Designing a minibinder against an MBL fold metallo-hydrolase

The target is an MBL fold metallo-hydrolase from Actinomycetes, with the sequence: MTGVRVTATLVKHPPVFPSFGFRCETEDGSVVFSGDTTVSENLMRLASGADVLVHEVINVDVLDGLVPPKIIAHLLESHTNVDDVGAVAESAGVGTLVLNHLVPGDPAEVNDGQWRRRAQRGFSGKVVVGRDLMTVGVGKRRR

The starting binder is: DERYAELLPPMISILRELGFNVVAARIEDNRIYFELIDENGEKYSGVAELLDDDLPFEILIRKVN

Predicted structure:
């Protein structure tokens, strides 16, 4: 591992405080990790122009009709819905969006194609579902 | 400064997510100095500081040779 610069910023995960997203810079590229957060302006600012954004996601549509609407509202106060994450990545201007911390995590409920199609809305870059062990396209560790 | 002590756990958590184990940490002169090793036993040093009066921070990590 060569030299690494890590910059952290506050993100929004109520009632938890402080919560951080962070950006890693090396000679080979830049990666931003959202941490657990709802849509955060601090995170979008931190991620500006990064090669990769690794972002948490939930899919609230699979909960529709199964839980009260106020439970869905509470989840969205602290997490990012898959329908919103593409716009976050586009606003930041990243090249690749990696979906992480998938909720629900069971591919029988939401498969990789469904995650990708939803996250692609409003995003012109590449979407990768981070469920599998895979090398993301940043730096010398792309393979 | 109390803020440095409060930020140590999240800093260690971030370092672990990046593949570093923290061997030692000390707070000195508004900085935190880390001794780190990766899973291959390679040694690194880290220096962390707050970017201003708020909680945002920066950690600079370099290999020790």
């Amino acid at each position: 591992m060569t030299g690494v610069r890590v910059t952290a910023t506050l993100v929004k995960h109520p009632p938890v405080f402080p919560s951080f997203g962070f950006r890693c810079e090396t000679e080979d590229g830049s990666v931003v990790f959202s941490g657990d957060t709802t849509v955060s302006e601090n995170l979008m600012r931190l991620a500006s122009g990064a090669d990769v954004l690794v972002h948490e996601v939930i899919n609230v549509d699979v909960l529709d009709g199964l839980v009260p609407p106020k439970i869905i509202a509470h989840l969205l106060e602290s997490h990012t819905n898959v329908d919103d994450v593409g716009a976050v990545a586009e606003s930041a201007g990243v090249g690749t969006l990696v979906l992480n911390h998938l909720v629900p995590g069971d591919p029988a409920e939401v498969n990789d194609g469904q995650w990708r199609r939803r996250a692609q809305r409003g995003f012109s870059g590449k979407v990768v579902v981070g469920r599998d062990l895979m090398t993301v396209g940043v730096g010398k560790r792309r393979r | 400064d109390e803020r440095y002590a409060e930020l140590l756990p999240p800093m260690i958590s971030i370092l672990r997510e990046l593949g570093f184990n923290v061997v030692a940490a000390r707070i000195e002169d508004n900085r935190i100095y880390f001794e780190l090793i990766d899973e291959n036993g390679e040694k690194y040093s880290g220096v962390a500081e707050l970017l201003d009066d708020d909680l945002p921070f920066e950690i600079l990590i370099r290999k020790v040779n």

All structures and effects on binding are a prediction model's presumably reasonable guesses, not measurements.

The first mutant changes L to I at binder position 50, and it is predicted to stabilize the complex. Neither side chain, in strand 3, makes lasting contact with the target, so contacts do not explain the gain. The β-branched isoleucine generally favors strands and may support the binder's fold. This mutant becomes the parent, the best design so far, on which further mutations are made and judged.

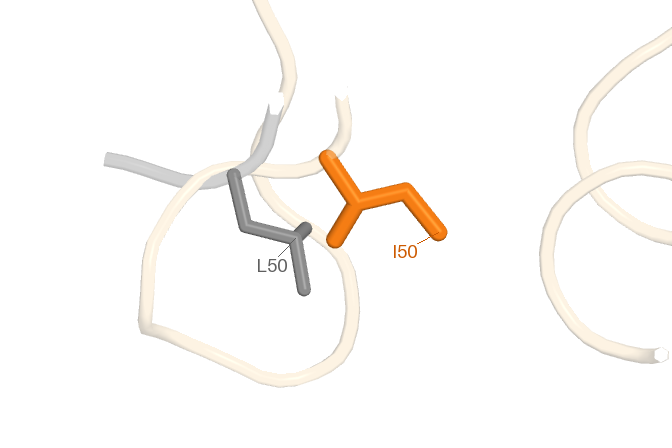
L to I at position 50, with no target residue near enough to draw; close-ups show old side chains in gray, new ones in orange and target residues in blue. The close-ups each come from a single predicted structure, whose polar contacts are dashed; a bond that most other predictions lack is treated as absent in the text.

Next come I to V at position 14, F to E at 57 and E to D at 58. The mutant is predicted to bind much more weakly and cannot be placed reliably on the target. In the parent, I14 in helix 1 rests against target F22, while in strand 4 F57 meets target A8 and F20, and E58 lies along target R5. A charge at the nonpolar site of F57 is a plausible cause, though all three mutations may contribute.

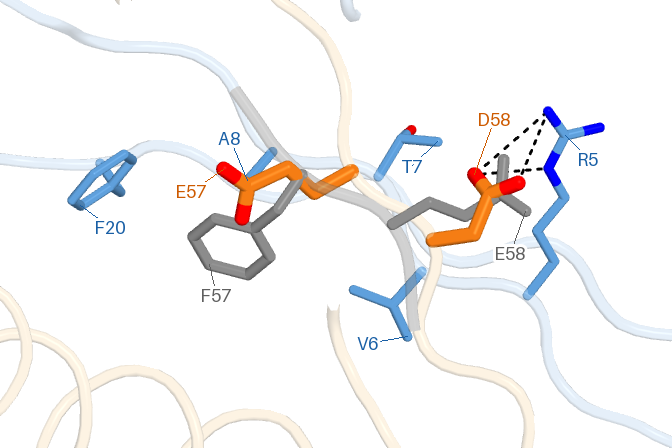
F to E at 57 and E to D at 58, with target R5, T7, A8 and F20.

Changing E to K at position 28 leaves predicted binding about the same. This strand 1 residue does not engage the target with either charge, which probably explains why the reversal is tolerated. The parent stays.

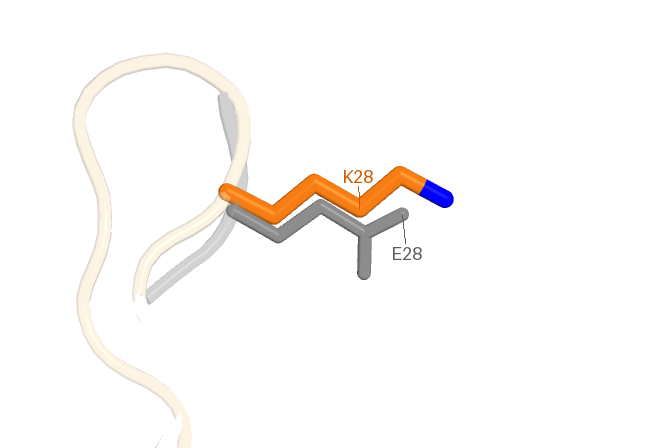
E to K at position 28, with no target residue close enough to show.

Combining L to F at position 18, E to V at 58 and I to V at 61 is predicted to destabilize the complex greatly, and no trustworthy binding mode emerges. The parent's L18, in helix 1, fits against target F22 and C24, where a rigid ring might be too bulky. The valines shorten two strand 4 side chains that lie against target R5 and V4. These effects cannot be separated.

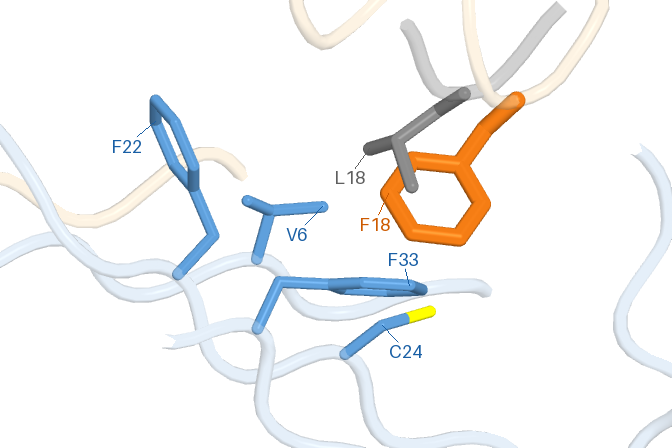
L to F at position 18, with target V6, F22, C24 and F33.

With E to R at position 17 and R to Y at 62, the binder is predicted to bind more weakly. E17 in helix 1 leans on target F22, whereas arginine only grazes target F22 and F33. In strand 4, tyrosine gives up the faint contact of R62 with target T2. Looser packing at either site could be responsible.

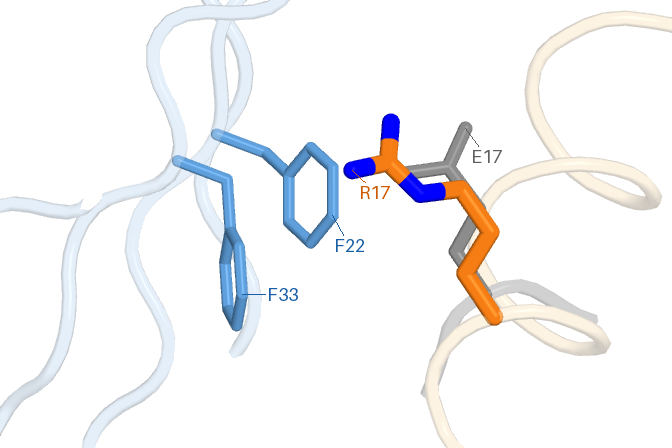
E to R at position 17, with target F22 and F33.

Pairing F to Y at position 57 with R to E at 62 is predicted to destabilize the complex. Tyrosine preserves the backbone hydrogen bond to target A8 and the packing with A8 and F20, while E62 merely brushes target T2 and G3. The contacts give no clear reason, although a hydroxyl can be costly in nonpolar surroundings.

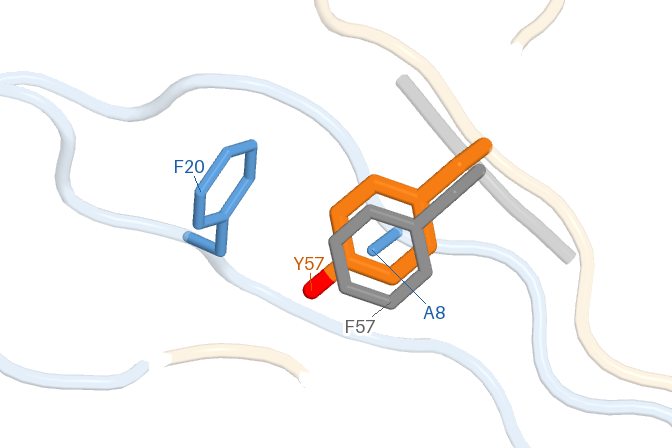
F to Y at position 57, with target A8 and F20.

Another mutant carries I to V at position 14, P to Y at 56 and F to V at 57. It is predicted to bind far more weakly, and its placement is uncertain. The valines shrink the side chains that cover target F22 and F20, and tyrosine replaces a loop proline that skims target A8. Lost hydrophobic packing is a reasonable guess, but the loop may also change shape.

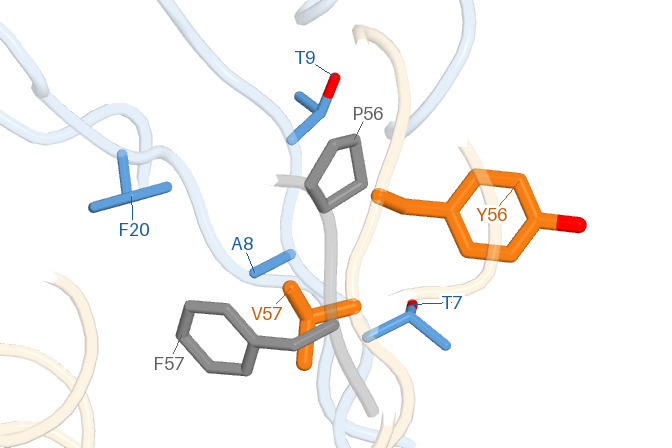
P to Y at 56 and F to V at 57, with target T7, A8, T9 and F20.

Mutating L to V at position 55 and E to Q at 58 gives a design predicted to bind more weakly. From its loop, L55 reaches target L10, F17 and F20; valine leaves these and only skims target T7 and A8. Q58 stays against target R5 and adds a hydrogen bond to T7. Binder P56 gains contact with target T9 and F20, while binder I61 loses its packing with target V4. The new contacts apparently do not repay the nonpolar ones lost.

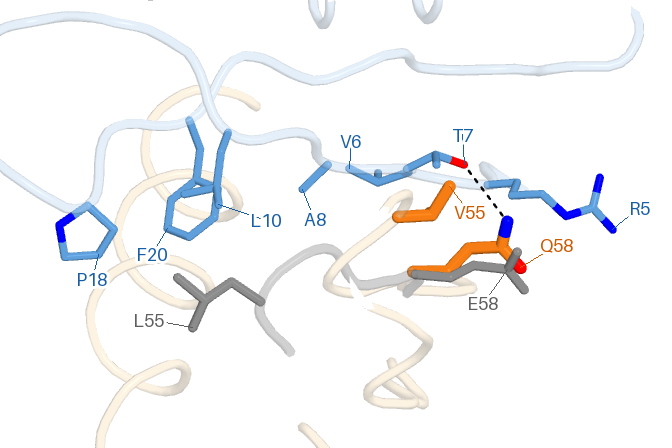
L to V at 55 and E to Q at 58, with target R5, T7, A8, L10 and F20.

E to L at position 17, together with E to D at 58, is predicted to destabilize the complex. The new leucine lies against target F33 instead of F22. D58 forms a salt bridge with target R5 and both touches and hydrogen bonds to target T7. These look attractive, but polar pairs must compete with water, and they may not offset leaving F22.

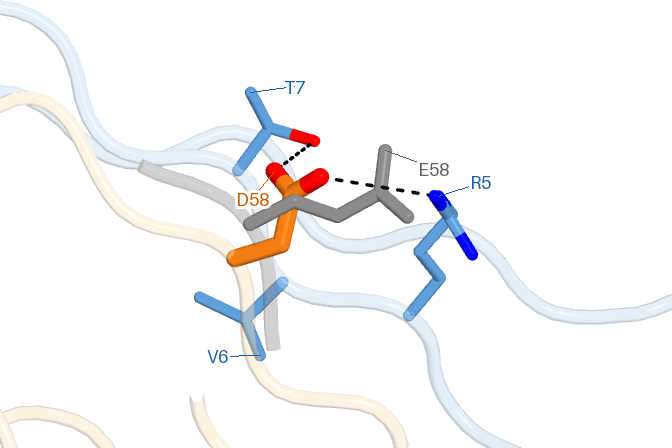
E to D at position 58, with target R5, V6 and T7.

On its own, E to M at position 58 is predicted to weaken binding. Methionine still lies along target R5, but it has no negative charge to complement the arginine, and binder L55 loses contact with target L10. This single mutation shows a preference for glutamate over methionine, perhaps through charge, perhaps through how the neighboring loop sits.

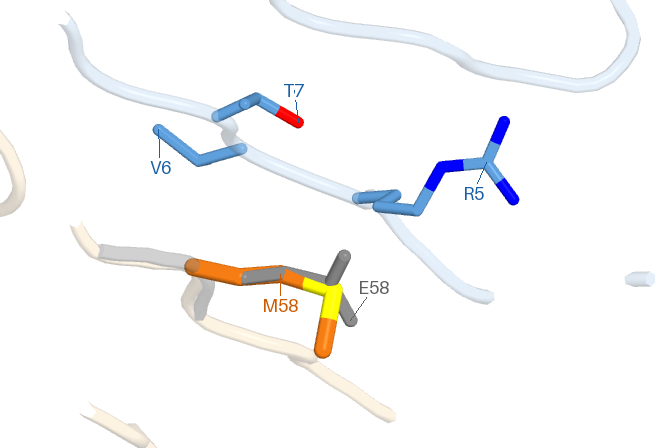
E to M at position 58, beside target R5, V6 and T7.

Now take L to P at position 7, E to L at 17 and L to I at 51. The mutant is predicted to destabilize the complex severely. Proline gives up the contact of L7 with target F20, and in the loop I51 loses a faint contact with target T7. The leucine at 17 stays on target F22 this time, and binder P56 gains target T9. Proline is the natural suspect, since it lacks the backbone NH that helix 1 would use, but it is not tested alone.

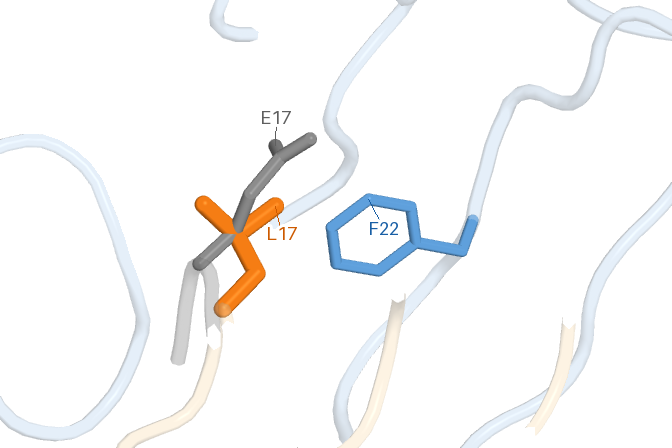
E to L at position 17, with target F22.

A mutant with L to M at position 55 and F to I at 57 is predicted to bind much more weakly. M55 keeps target L10 but leaves F17 and F20. I57 retains the backbone hydrogen bond to target A8 and touches F20, yet its side chain no longer fits against A8. Although binder L18 picks up target V6, the thinner packing around this nonpolar patch probably dominates.

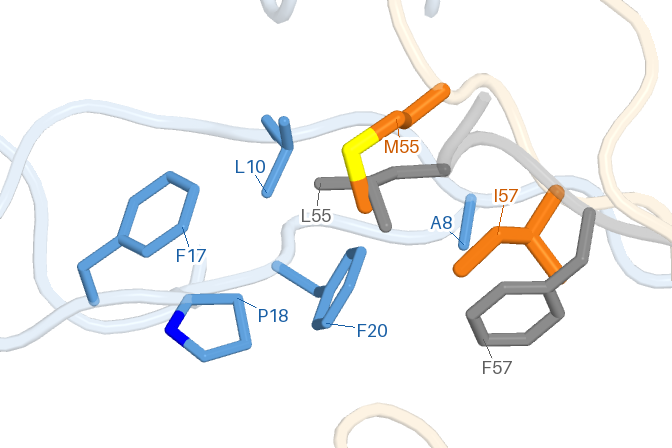
L to M at 55 and F to I at 57, with target A8, L10, F17 and F20.

Introducing L to Y at position 51 and F to E at 57 is predicted to destabilize the complex greatly, leaving no dependable docked structure. The parent's L51 hardly reaches target T7, whereas F57 sits squarely against target A8 and F20. Both mutants with E57 lose a reliable binding mode, which suggests that this patch rejects a carboxylate, though each carries other mutations.

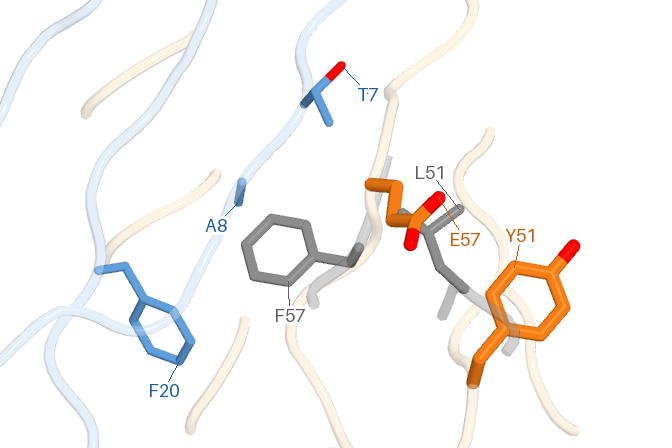
L to Y at 51 and F to E at 57, with target T7, A8 and F20.

The single mutation L to I at position 55 is predicted to weaken binding. Isoleucine holds on to target F17 but loses L10 and F20. The two side chains are isomers, so shape is the likely issue: leucine branches farther from the backbone and seems to fit this patch better.

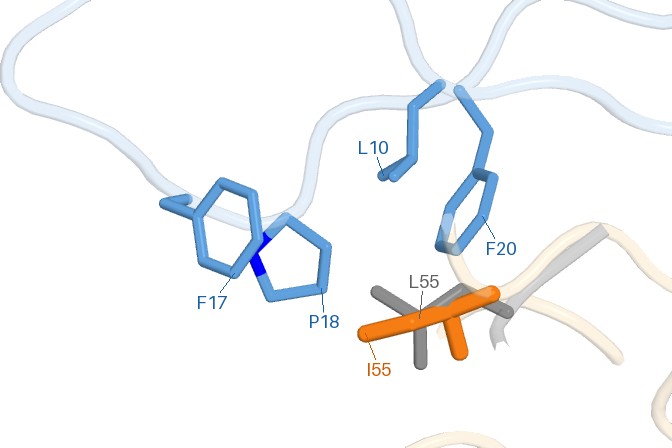
L to I at position 55, with target L10, F17, P18 and F20.

With E to Q at position 17 and I to T at 32, the binder is predicted to bind more tightly. Q17 rests on target F22 as glutamate did, and a neutral amide may suit an aromatic face better than a negative charge. Position 32, in strand 2, remains off the interface, and binder P56 gains contact with target T9. Neither mutation can take sole credit, and both pass into the new parent.

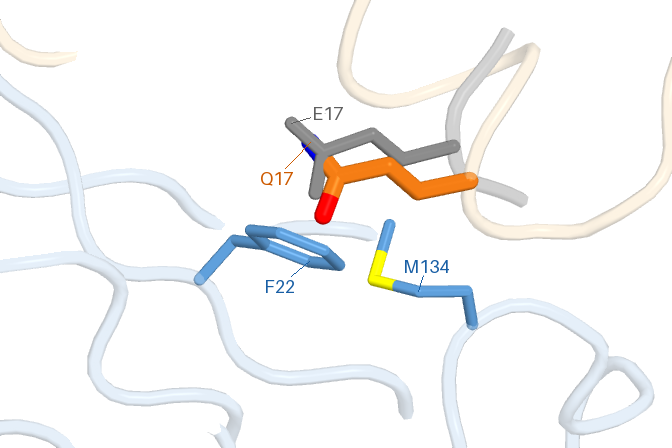
E to Q at position 17, with target F22 and M134.

L to M at position 7 plus I to T at 61 is predicted to destabilize the complex. M7 still meets target F20. T61 keeps the backbone hydrogen bond and packing with target V4, and adds a hydrogen bond to that residue's backbone. Elsewhere, binder L55 loses target F17 and binder P56 loses target T9. The extra bond may not make up for a smaller, more polar side chain at 61 and a looser loop.

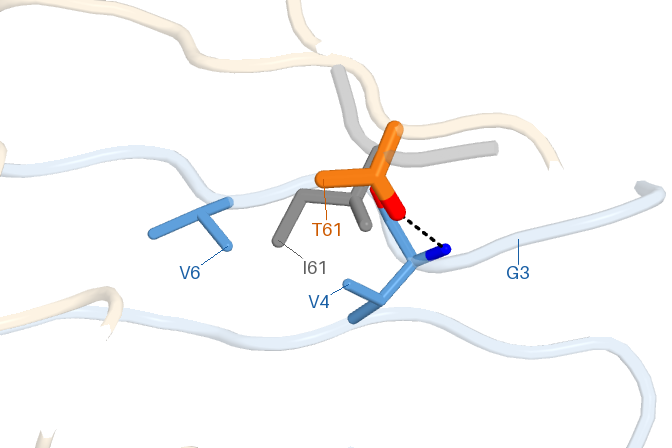
I to T at position 61, with target G3, V4 and V6.

The combination of V to E at position 23, D to G at 52 and P to S at 56 is predicted to stabilize the complex. Positions 23, in strand 1, and 52, in the loop, stay clear of the target. S56 replaces proline's packing against target T9 with a hydrogen bond, while binder L55 lets go of target F17. The new bond or a more pliable loop could account for the gain, but no mutation is isolated. This mutant becomes the parent.

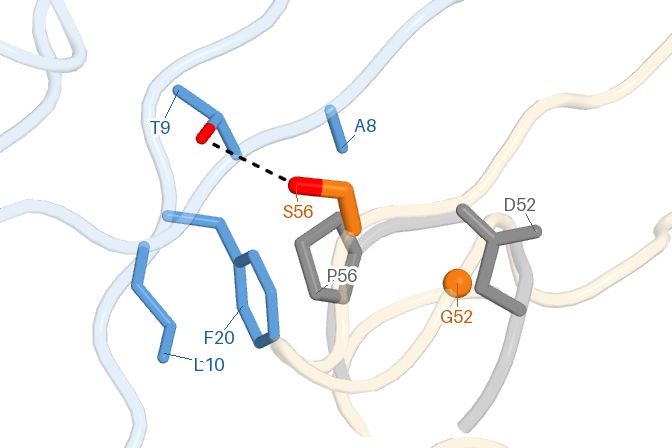
D to G at 52 and P to S at 56, with target A8, T9, L10 and F20.

Changing F to Y at position 57 and I to L at 59 yields a mutant predicted to bind more weakly. Y57 again preserves the contacts of phenylalanine. L59, in strand 4, keeps the backbone hydrogen bond to target V6 and adds side-chain contact with it. The contacts do not explain the loss; the hydroxyl, shared with the earlier Y57 mutant, or leucine's lower preference for strands may be involved.

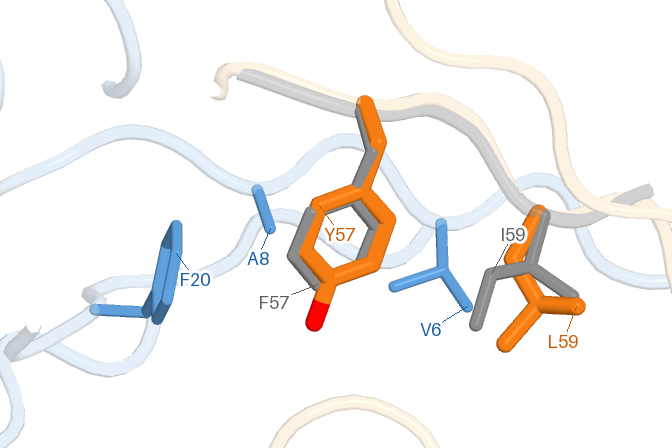
F to Y at 57 and I to L at 59, with target V6, A8 and F20.

Q to Y at position 17 leaves the predicted stability of the complex essentially unchanged. Tyrosine covers target F22 and extends to F33, but the added aromatic contact brings no clear benefit, so Q17 stays.

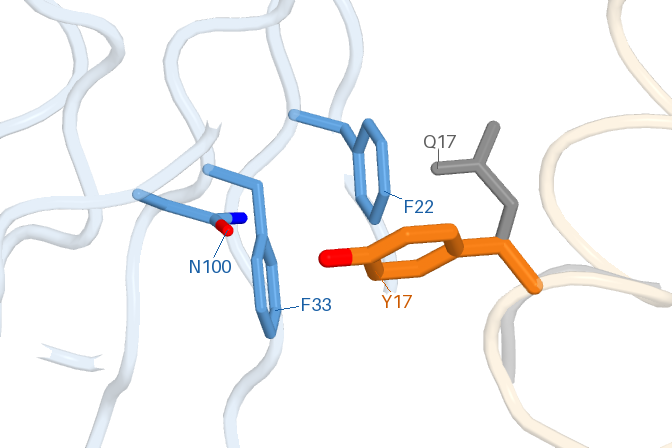
Q to Y at position 17, with target F22, F33 and N100.

The best design is the last parent, which is predicted to bind much more tightly than the starting binder and has a confidently modelled interface. It carries E to Q at position 17, V to E at 23, I to T at 32, L to I at 50, D to G at 52 and P to S at 56.

Its sequence is: DERYAELLPPMISILRQLGFNVEAARIEDNRTYFELIDENGEKYSGVAEILGDDLSFEILIRKVN

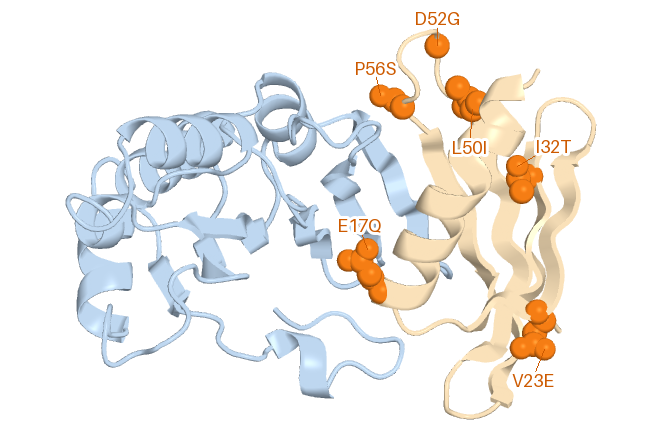
The final complex, with the target in pale blue, the binder in pale orange and side chains that differ from the start as orange spheres.

For this target, the predictions favor a binder that pairs a strand with the target's and covers the adjacent hydrophobic surface with a helix. Binder F57, I59 and I61 make backbone hydrogen bonds to target A8, V6 and V4, while E58 and L60 lie against target R5. In helix 1, L7 and P10 cover target F20, I14 and Q17 cover F22, and L18 meets F22 and C24. In the loop, L55 reaches target L10 and S56 hydrogen bonds to target T9.

The preferences shown by single mutations are leucine over isoleucine at 55, glutamate over methionine at 58, isoleucine over leucine away from the interface at 50, and either glutamine or tyrosine at 17. The combined mutants suggest keeping phenylalanine at 57, full-sized aliphatic side chains at 7, 14, 18, 59 and 61, and a small polar residue at 56. They argue against a charge, a hydroxyl or a smaller side chain at 57, a proline at 7, and trading existing hydrophobic packing for additional polar contacts.